The target is a DUF732 domain-containing protein from Xanthomonas.

Target sequence: MRFGLFAGLLLAASTSSAQSVHVYDGYLKGETYVTQSPATRSAYVMGVVDGLLSSGFYGASKEEVQKVHACTSEMSSEALRDVVDKHVLTNKDVWKDPMNVLVSNALVGACPVMRPGG

Starting minibinder sequence: SLLDTFEEIYDTFLEILEEHPEMAEELANAYISELEDLFAEYGEEEGVTESDFQTYKSIIAIIAEMTEKELANQ

Computed backbone of the complex, before any changes:
């Protein structure tokens, strides 16, 4: 068997994200999000967080939902927006990425409880 | 290209801001003015959209505001 032609694809580089979680594109990209008013950005972030908090309806584990709750329960809407804004604004490589992913990654960065292995 | 120049302005802004966060407003105003001048002069010729321009302006302005807020909380 030849390894050649597409095995050199180094599936490892691109497939690591595909091994455990499939994420569909959300409605908004980072570059559009950052042009919205502060109120709109806050409302969007709260909407995504509310979706995560209700994700048990769609099979998310209690443990994972509890982590989102622990991370966000004492944050104001402004504080949630600030966490997300900082993530998006200082990482130019993510500006074309879907905001549902960016909100989640911002929370993981801000909240140790949401990181694997704590 | 003009978009590459916008990206260089953003990168330079972040580098200088990291070293001089107390200058956040002054730096943002200067770089936004430069973006405005470049867009007005070269935007149509280079095919840079109003949306691209507003994105970079908004990002620089918001970063400066966040930096000032963080300093005020220290």
């Amino acid at each position: 068997m030849r390894f050649g032609l597409f095995a050199g694809l180094l599936l490892a580089a691109s497939t690591s994200s595909a091994q455990s979680v499939h994420v569909y594109d959300g409605y908004l990209k980072g570059e559009t999000y950052v042009t919205q008013s502060p109120a709109t950005r806050s409302a969007y972030v709260m909407g995504v967080v509310d979706g995560l908090l209700s994700s048990g309806f769609y099979g998310a584990s209690k443990e994972e939902v509890q982590k989102v709750h622990a991370c966000t329960s004492e944050m104001s809407s402004e504080a949630l927006r600030d966490v997300v804004d900082k993530h998006v604004l200082t990482n130019k490589d993510v500006w074309k990425d879907p905001m549902n992913v960016l909100v989640s990654n911002a929370l993981v960065g801000a909240c140790p409880v949401m990181r694997p292995g704590g | 290209s003009l978009l590459d120049t916008f990206e260089e302005i953003y990168d330079t802004f972040l580098e200088i801001l990291e070293e001089h966060p107390e200058m956040a407003e002054e730096l943002a105003n200067a770089y936004i003015s430069e973006l405005e001048d470049l867009f007005a002069e070269y935007g149509e010729e280079e095919g840079v959209t109003e949306s691209d321009f507003q994105t970079y302006k908004s990002i620089i302005a918001i970063i400066a505001e966040m930096t000032e807020k963080e300093l005020a909380n220290q």

All structures and changes in binding described here are computed predictions, not laboratory measurements.

The first candidate carries E7K, in helix 1 of the binder, where E7 rests against the target's K92 and forms a salt bridge with it. The swap is expected to reduce affinity, so the starting design remains the parent, the best design so far. No reliable pose emerges, but replacing an attractive charge pair with two neighbouring lysines is a likely cause.

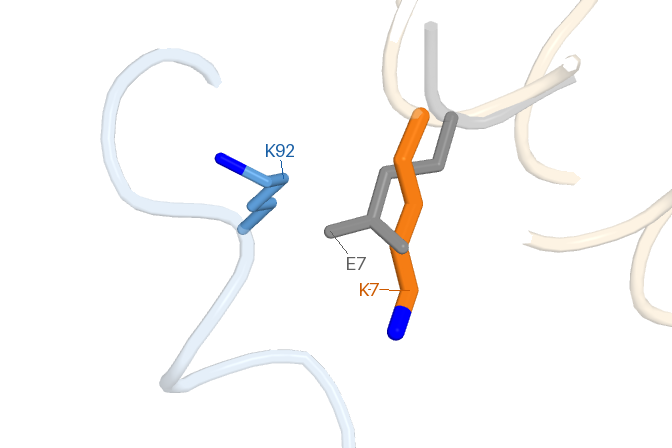
E7K beside target K92, with the old side chain in gray, the new one in orange and the target residue in blue. Here and below, any dashes link polar atoms that lie close in one sampled model; the text counts only contacts that most of the models share.

Y10W changes a helix 1 tyrosine that lies against the target's K92 and W95 and hydrogen-bonds to the backbone of its L89. This candidate is a far poorer predicted binder. Its placement on the target is uncertain, though the larger indole probably cannot reproduce the tyrosine's fit and hydrogen bond.

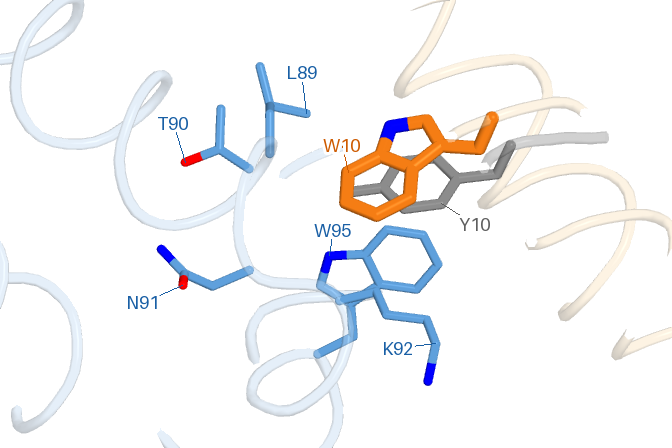
Y10W with target residues L89, T90, N91, K92 and W95.

E7Y puts an aromatic ring in place of the glutamate paired with target K92. Predicted affinity falls below the parent's. There is no trustworthy pose to inspect, but the result suggests that a neutral ring is no substitute for an acid beside this lysine.

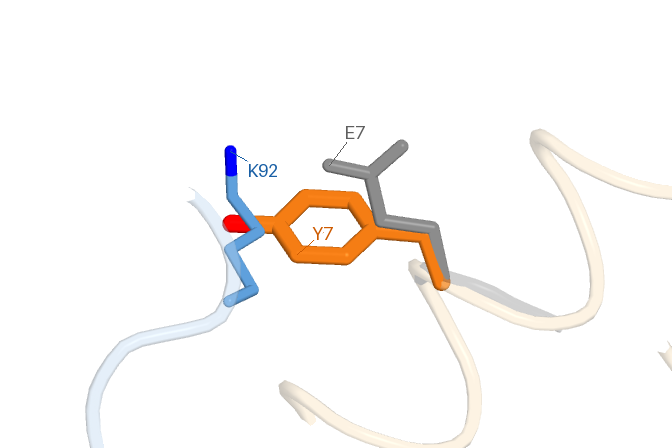
E7Y next to the target's K92.

E7D shortens the same glutamate, the salt-bridge partner of target K92, by one methylene. The swap is expected to enhance affinity, and this candidate becomes the parent. D7 only grazes K92 in the model, so the contacts do not explain the gain, although the negative charge is preserved.

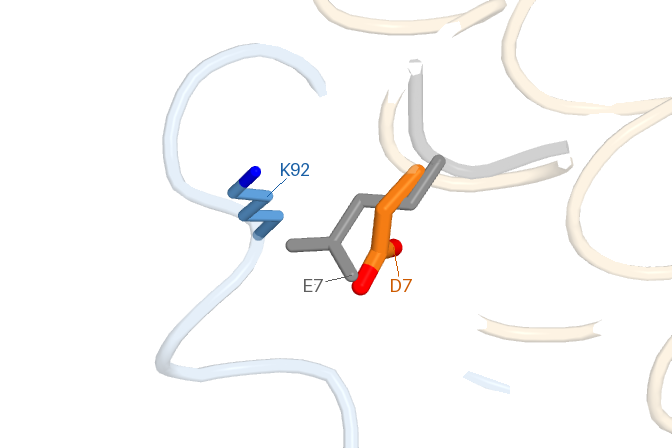
E7D alongside target K92.

In helix 3 of the binder, I63M replaces an isoleucine that leans on the target's L89. The result is a much poorer predicted binder, with no dependable pose. Both residues are hydrophobic, so the site may need the compact, branched shape of isoleucine, which a long, flexible methionine lacks.

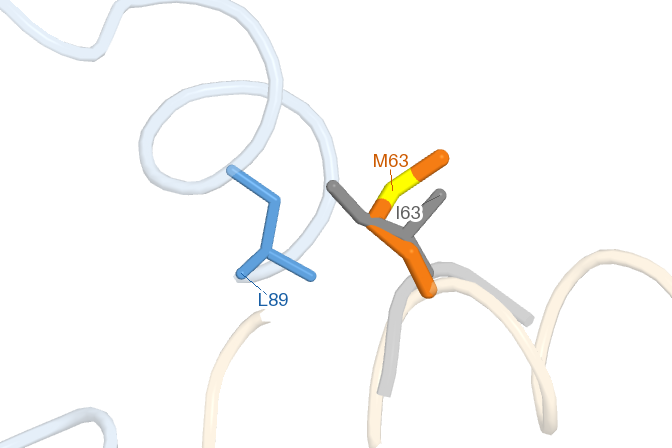
I63M and the target's L89.

D7I exchanges the parent's aspartate, in light contact with target K92, for a hydrophobic side chain. Expected affinity drops sharply, and the complex cannot be modelled with confidence. Taken with the lysine and tyrosine variants, this suggests that negative charge at binder position 7 matters even when direct contact is slight.

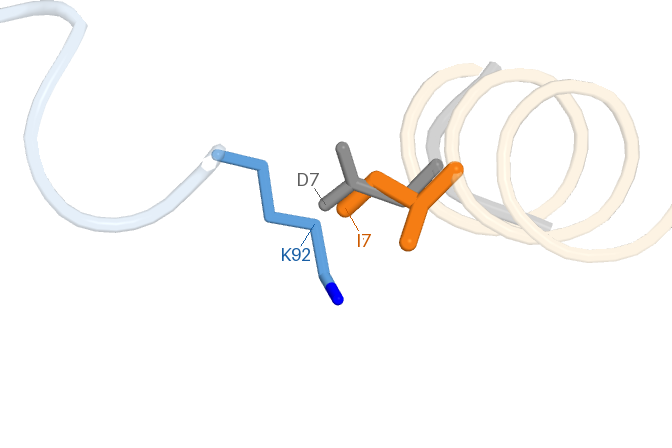
D7I near target K92.

I59A trims a helix 3 isoleucine that touches the target's V34, L89 and W95. This swap is expected to enhance affinity greatly, and it joins E7D in the parent. A59 keeps only the W95 contact, but the binder's T55 now reaches target V34 and W95, and its D7 settles against target K92. The isoleucine may have been propping the two surfaces apart, whereas a methyl group lets the surrounding residues close in.

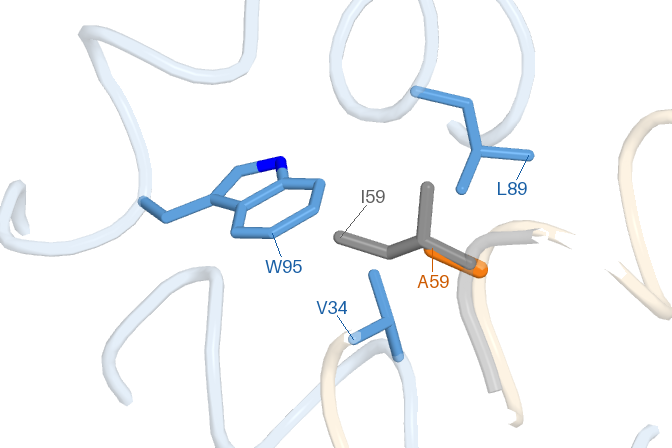
I59A among target residues V34, L89 and W95.

Farther along helix 3, M66L alters a methionine that, in the current parent, lies against the target's D82, D85 and K86. The candidate is a better predicted binder, making the parent E7D+I59A+M66L. L66 touches the same three residues, and the binder's I62 gains a contact with target D85. Charged side chains have carbon stems, and the less flexible leucine plausibly fits against these more snugly.

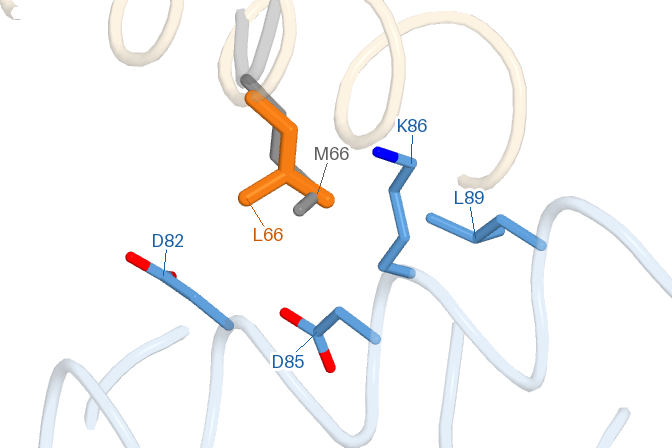
M66L with the target's D82, D85, K86 and L89.

E70K reverses the charge of a helix 3 glutamate that forms a salt bridge with target K86. Affinity is expected to decrease, and the parent stands. K70 finds no lasting partner on the target. The binder's K69 picks up a salt bridge with target E78, which apparently does not make up for the lost pair.

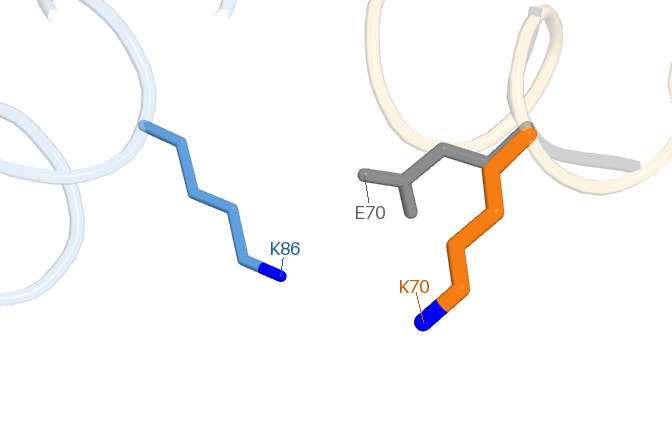
E70K beside the target's K86.

Y10E puts an acid in place of the tyrosine that contacts target K92 and W95 and bonds to the L89 backbone. It makes a far poorer predicted binder. E10 still touches K92 and W95, but the hydrogen bond is gone, and a carboxylate probably covers the tryptophan less well than a ring does. A nearby lysine is evidently not reason enough to add an acid.

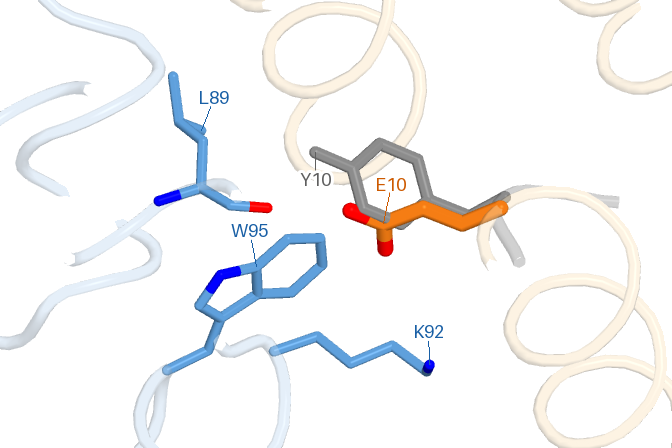
Y10E with target L89, K92 and W95.

I62Y enlarges a helix 3 residue that sits against the target's R41, D85 and L89. A large loss of affinity is predicted. Y62 leaves R41 and contacts target D85, K86, L89 and T90. Meanwhile the binder's I63 slides from target L89 to T90, and its L66 loses target D82 and D85. The ring seems to make room for itself by displacing the helix, at its neighbours' expense.

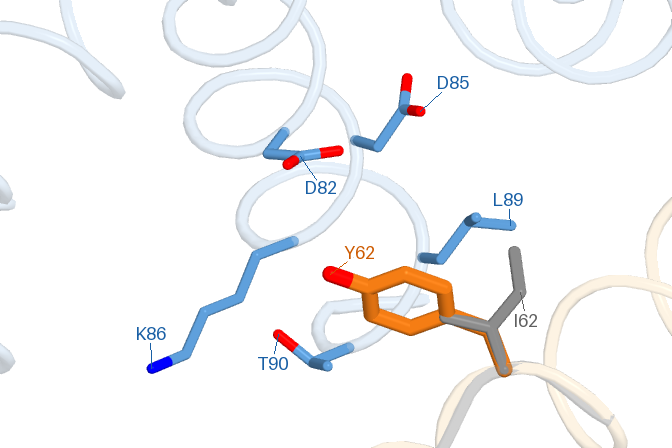
I62Y with target D82, D85, K86, L89 and T90, the old binder superimposed on the new pose.

With Y10V, a short, branched side chain replaces the tyrosine that spans the target's K92, W95 and L89 backbone. The swap is expected to reduce affinity greatly. V10 retains only the K92 contact, presumably because it is too short to reach W95, and it has no hydroxyl to offer the backbone.

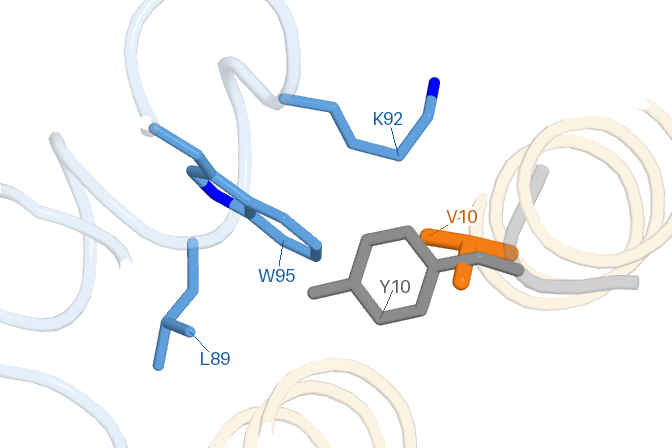
Y10V and the target's L89, K92 and W95.

D11L replaces the other helix 1 aspartate that forms a salt bridge with target K92. Predicted affinity is about the same, and the swap is not carried forward. L11 merely brushes K92, and the binder's T55 loses touch with target V34. This salt bridge appears dispensable, perhaps because the binder's D7 still supplies a negative charge nearby.

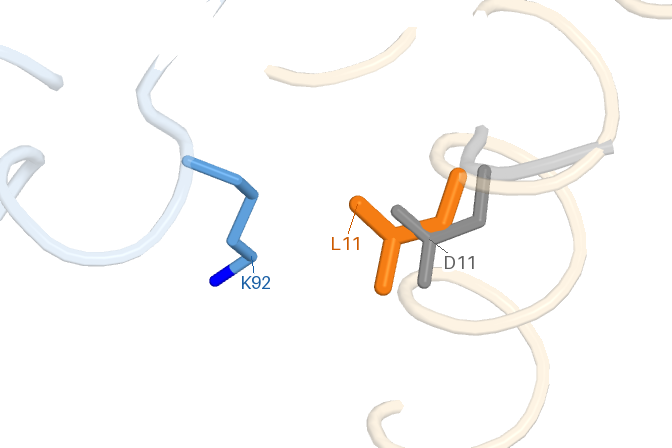
D11L next to target K92.

Y56F removes the hydroxyl from a helix 3 tyrosine that rests on the target's W95. The swap leaves expected affinity essentially unchanged, so the parent keeps its tyrosine. F56 makes the same contact, which suggests that the ring does the work at this position.

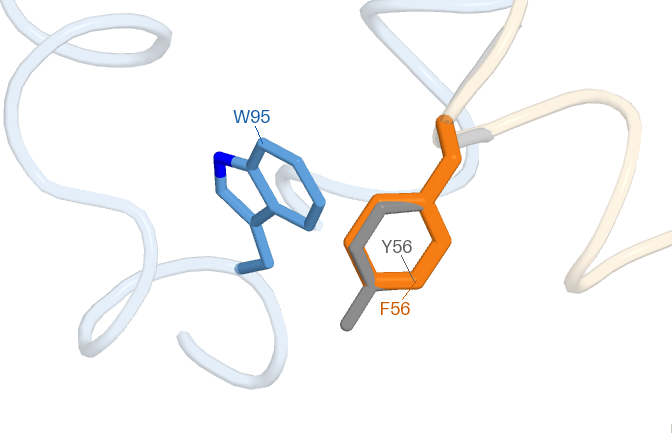
Y56F beside the target's W95.

L66P introduces proline where the parent's leucine meets target D82, D85 and K86. This is a much poorer predicted binder. P66 holds no consistent contact, the binder's K69 loses its salt bridge to target D82, and its T55 parts from target V34. New contacts form between binder S58 and target T35 and between binder T67 and target D82. Proline lacks the amide hydrogen a helix relies on, so it probably distorts helix 3 as well as removing the leucine's packing.

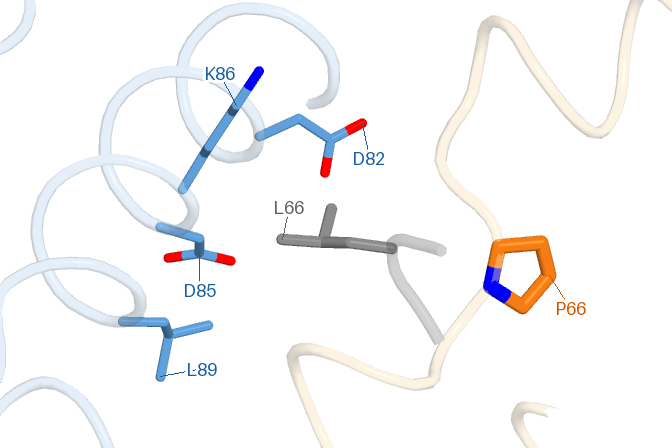
L66P with target residues D82, D85, K86 and L89.

L66Q offers a polar amide to the same target patch of D82, D85 and K86 that the leucine covers. Modelled affinity falls steeply. Q66 hydrogen-bonds to the backbone of D82 but gives up the packing, and one bond seems a poor trade for a fitted nonpolar surface.

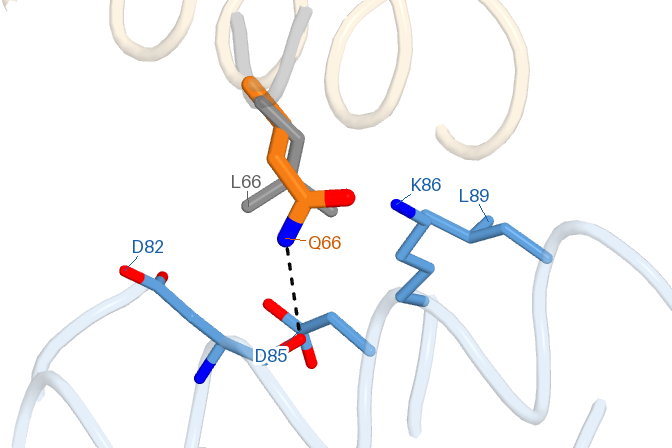
L66Q with the target's D82, D85, K86 and L89.

L66H sets an imidazole ring in the leucine's place against target D82, D85 and K86. The swap is expected to reduce affinity. H66 keeps all three contacts and adds a hydrogen bond to D85, while the binder's I62 loses its contact with that residue. The retained packing may explain why histidine costs less than glutamine or proline, though the site still appears to prefer a nonpolar side chain.

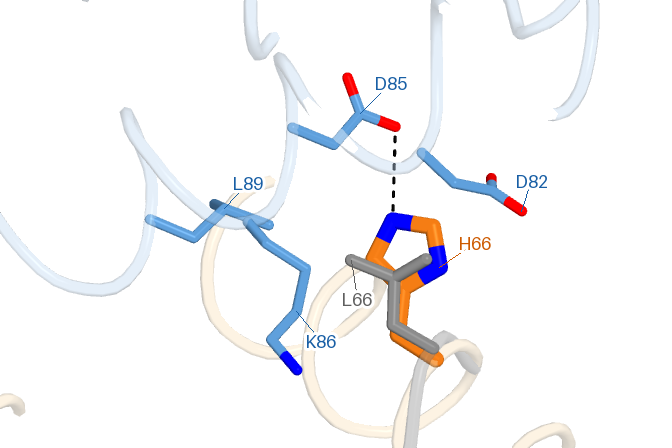
L66H among target D82, D85, K86 and L89.

I63H changes the isoleucine that contacts the target's L89. The candidate is a far poorer predicted binder than the parent. H63 still touches L89, while binder S58 gains target T35 and binder T55 loses target V34. These small shifts hardly explain so large a loss, but a flat, polar ring may match the leucine less well than a branched hydrocarbon does.

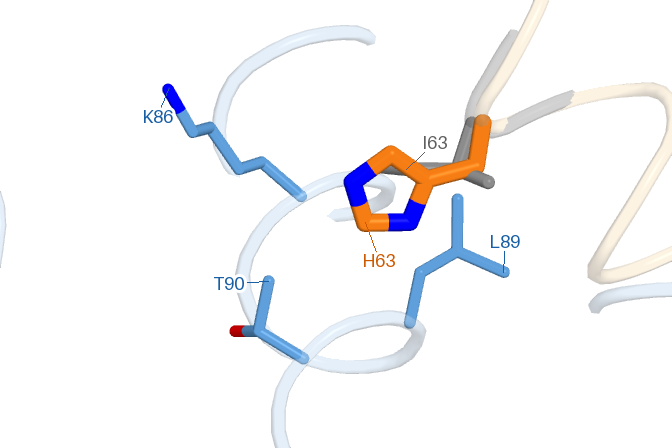
I63H with target K86, L89 and T90.

A59R places a long, charged side chain where the parent's alanine touches target W95. Affinity is expected to fall greatly, and no reliable pose is found. Arginine is probably too large for a spot where even isoleucine fares worse than alanine, and its charge would face largely nonpolar surroundings.

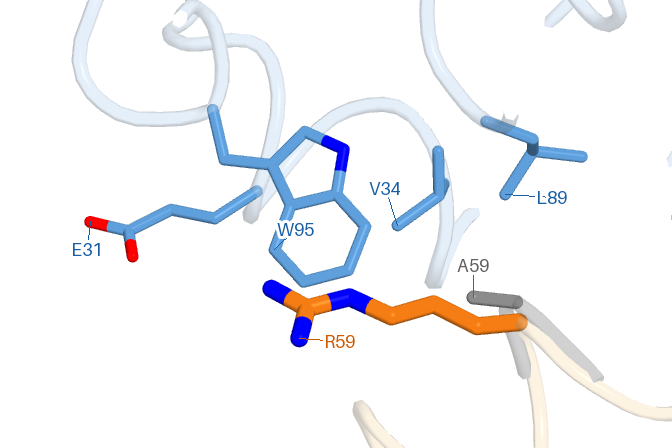
A59R with the target's E31, V34, L89 and W95.

The best design of the series is E7D+I59A+M66L, a far better predicted binder than the starting design, with a confidently modelled interface.

Its sequence is: SLLDTFDEIYDTFLEILEEHPEMAEELANAYISELEDLFAEYGEEEGVTESDFQTYKSAIAIIAELTEKELANQ

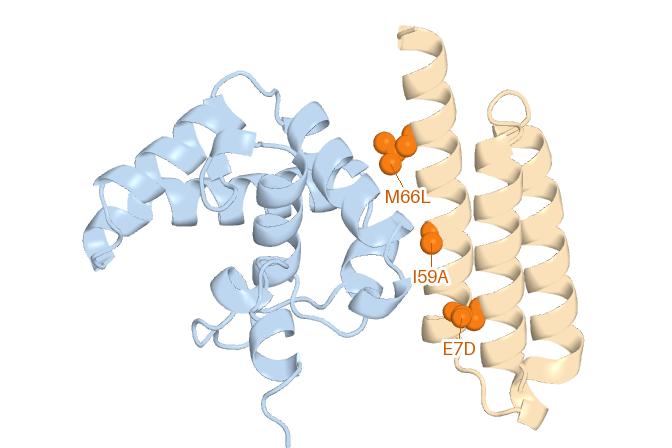
The whole final complex, with the target in pale blue, the binder in pale orange and the side chains changed by E7D+I59A+M66L as orange spheres.

The predictions favor a binder whose helix 3 lies close against the target's V34, L89 and W95, with side chains sized to allow that approach. Binder position 59 does best as a small alanine, which appears to let T55 reach the target. Positions 62 and 63 favor isoleucine against target L89, and position 66 favors leucine, despite its charged surroundings. At position 56, either tyrosine or phenylalanine serves against target W95.

On helix 1, the predictions favor tyrosine at position 10, where it combines packing on target K92 and W95 with a hydrogen bond to the L89 backbone. They also favor acids facing the target's lysines, preferably aspartate at binder position 7 for K92, and glutamate at position 70 for K86, while the acid at position 11 can give way to leucine. The changes to avoid are losing the acid at 7, reversing the charge at 70, replacing the tyrosine at 10, adding bulk at 59 or 62, putting methionine or histidine at 63, and putting proline or a polar residue at 66, even one that gains a hydrogen bond.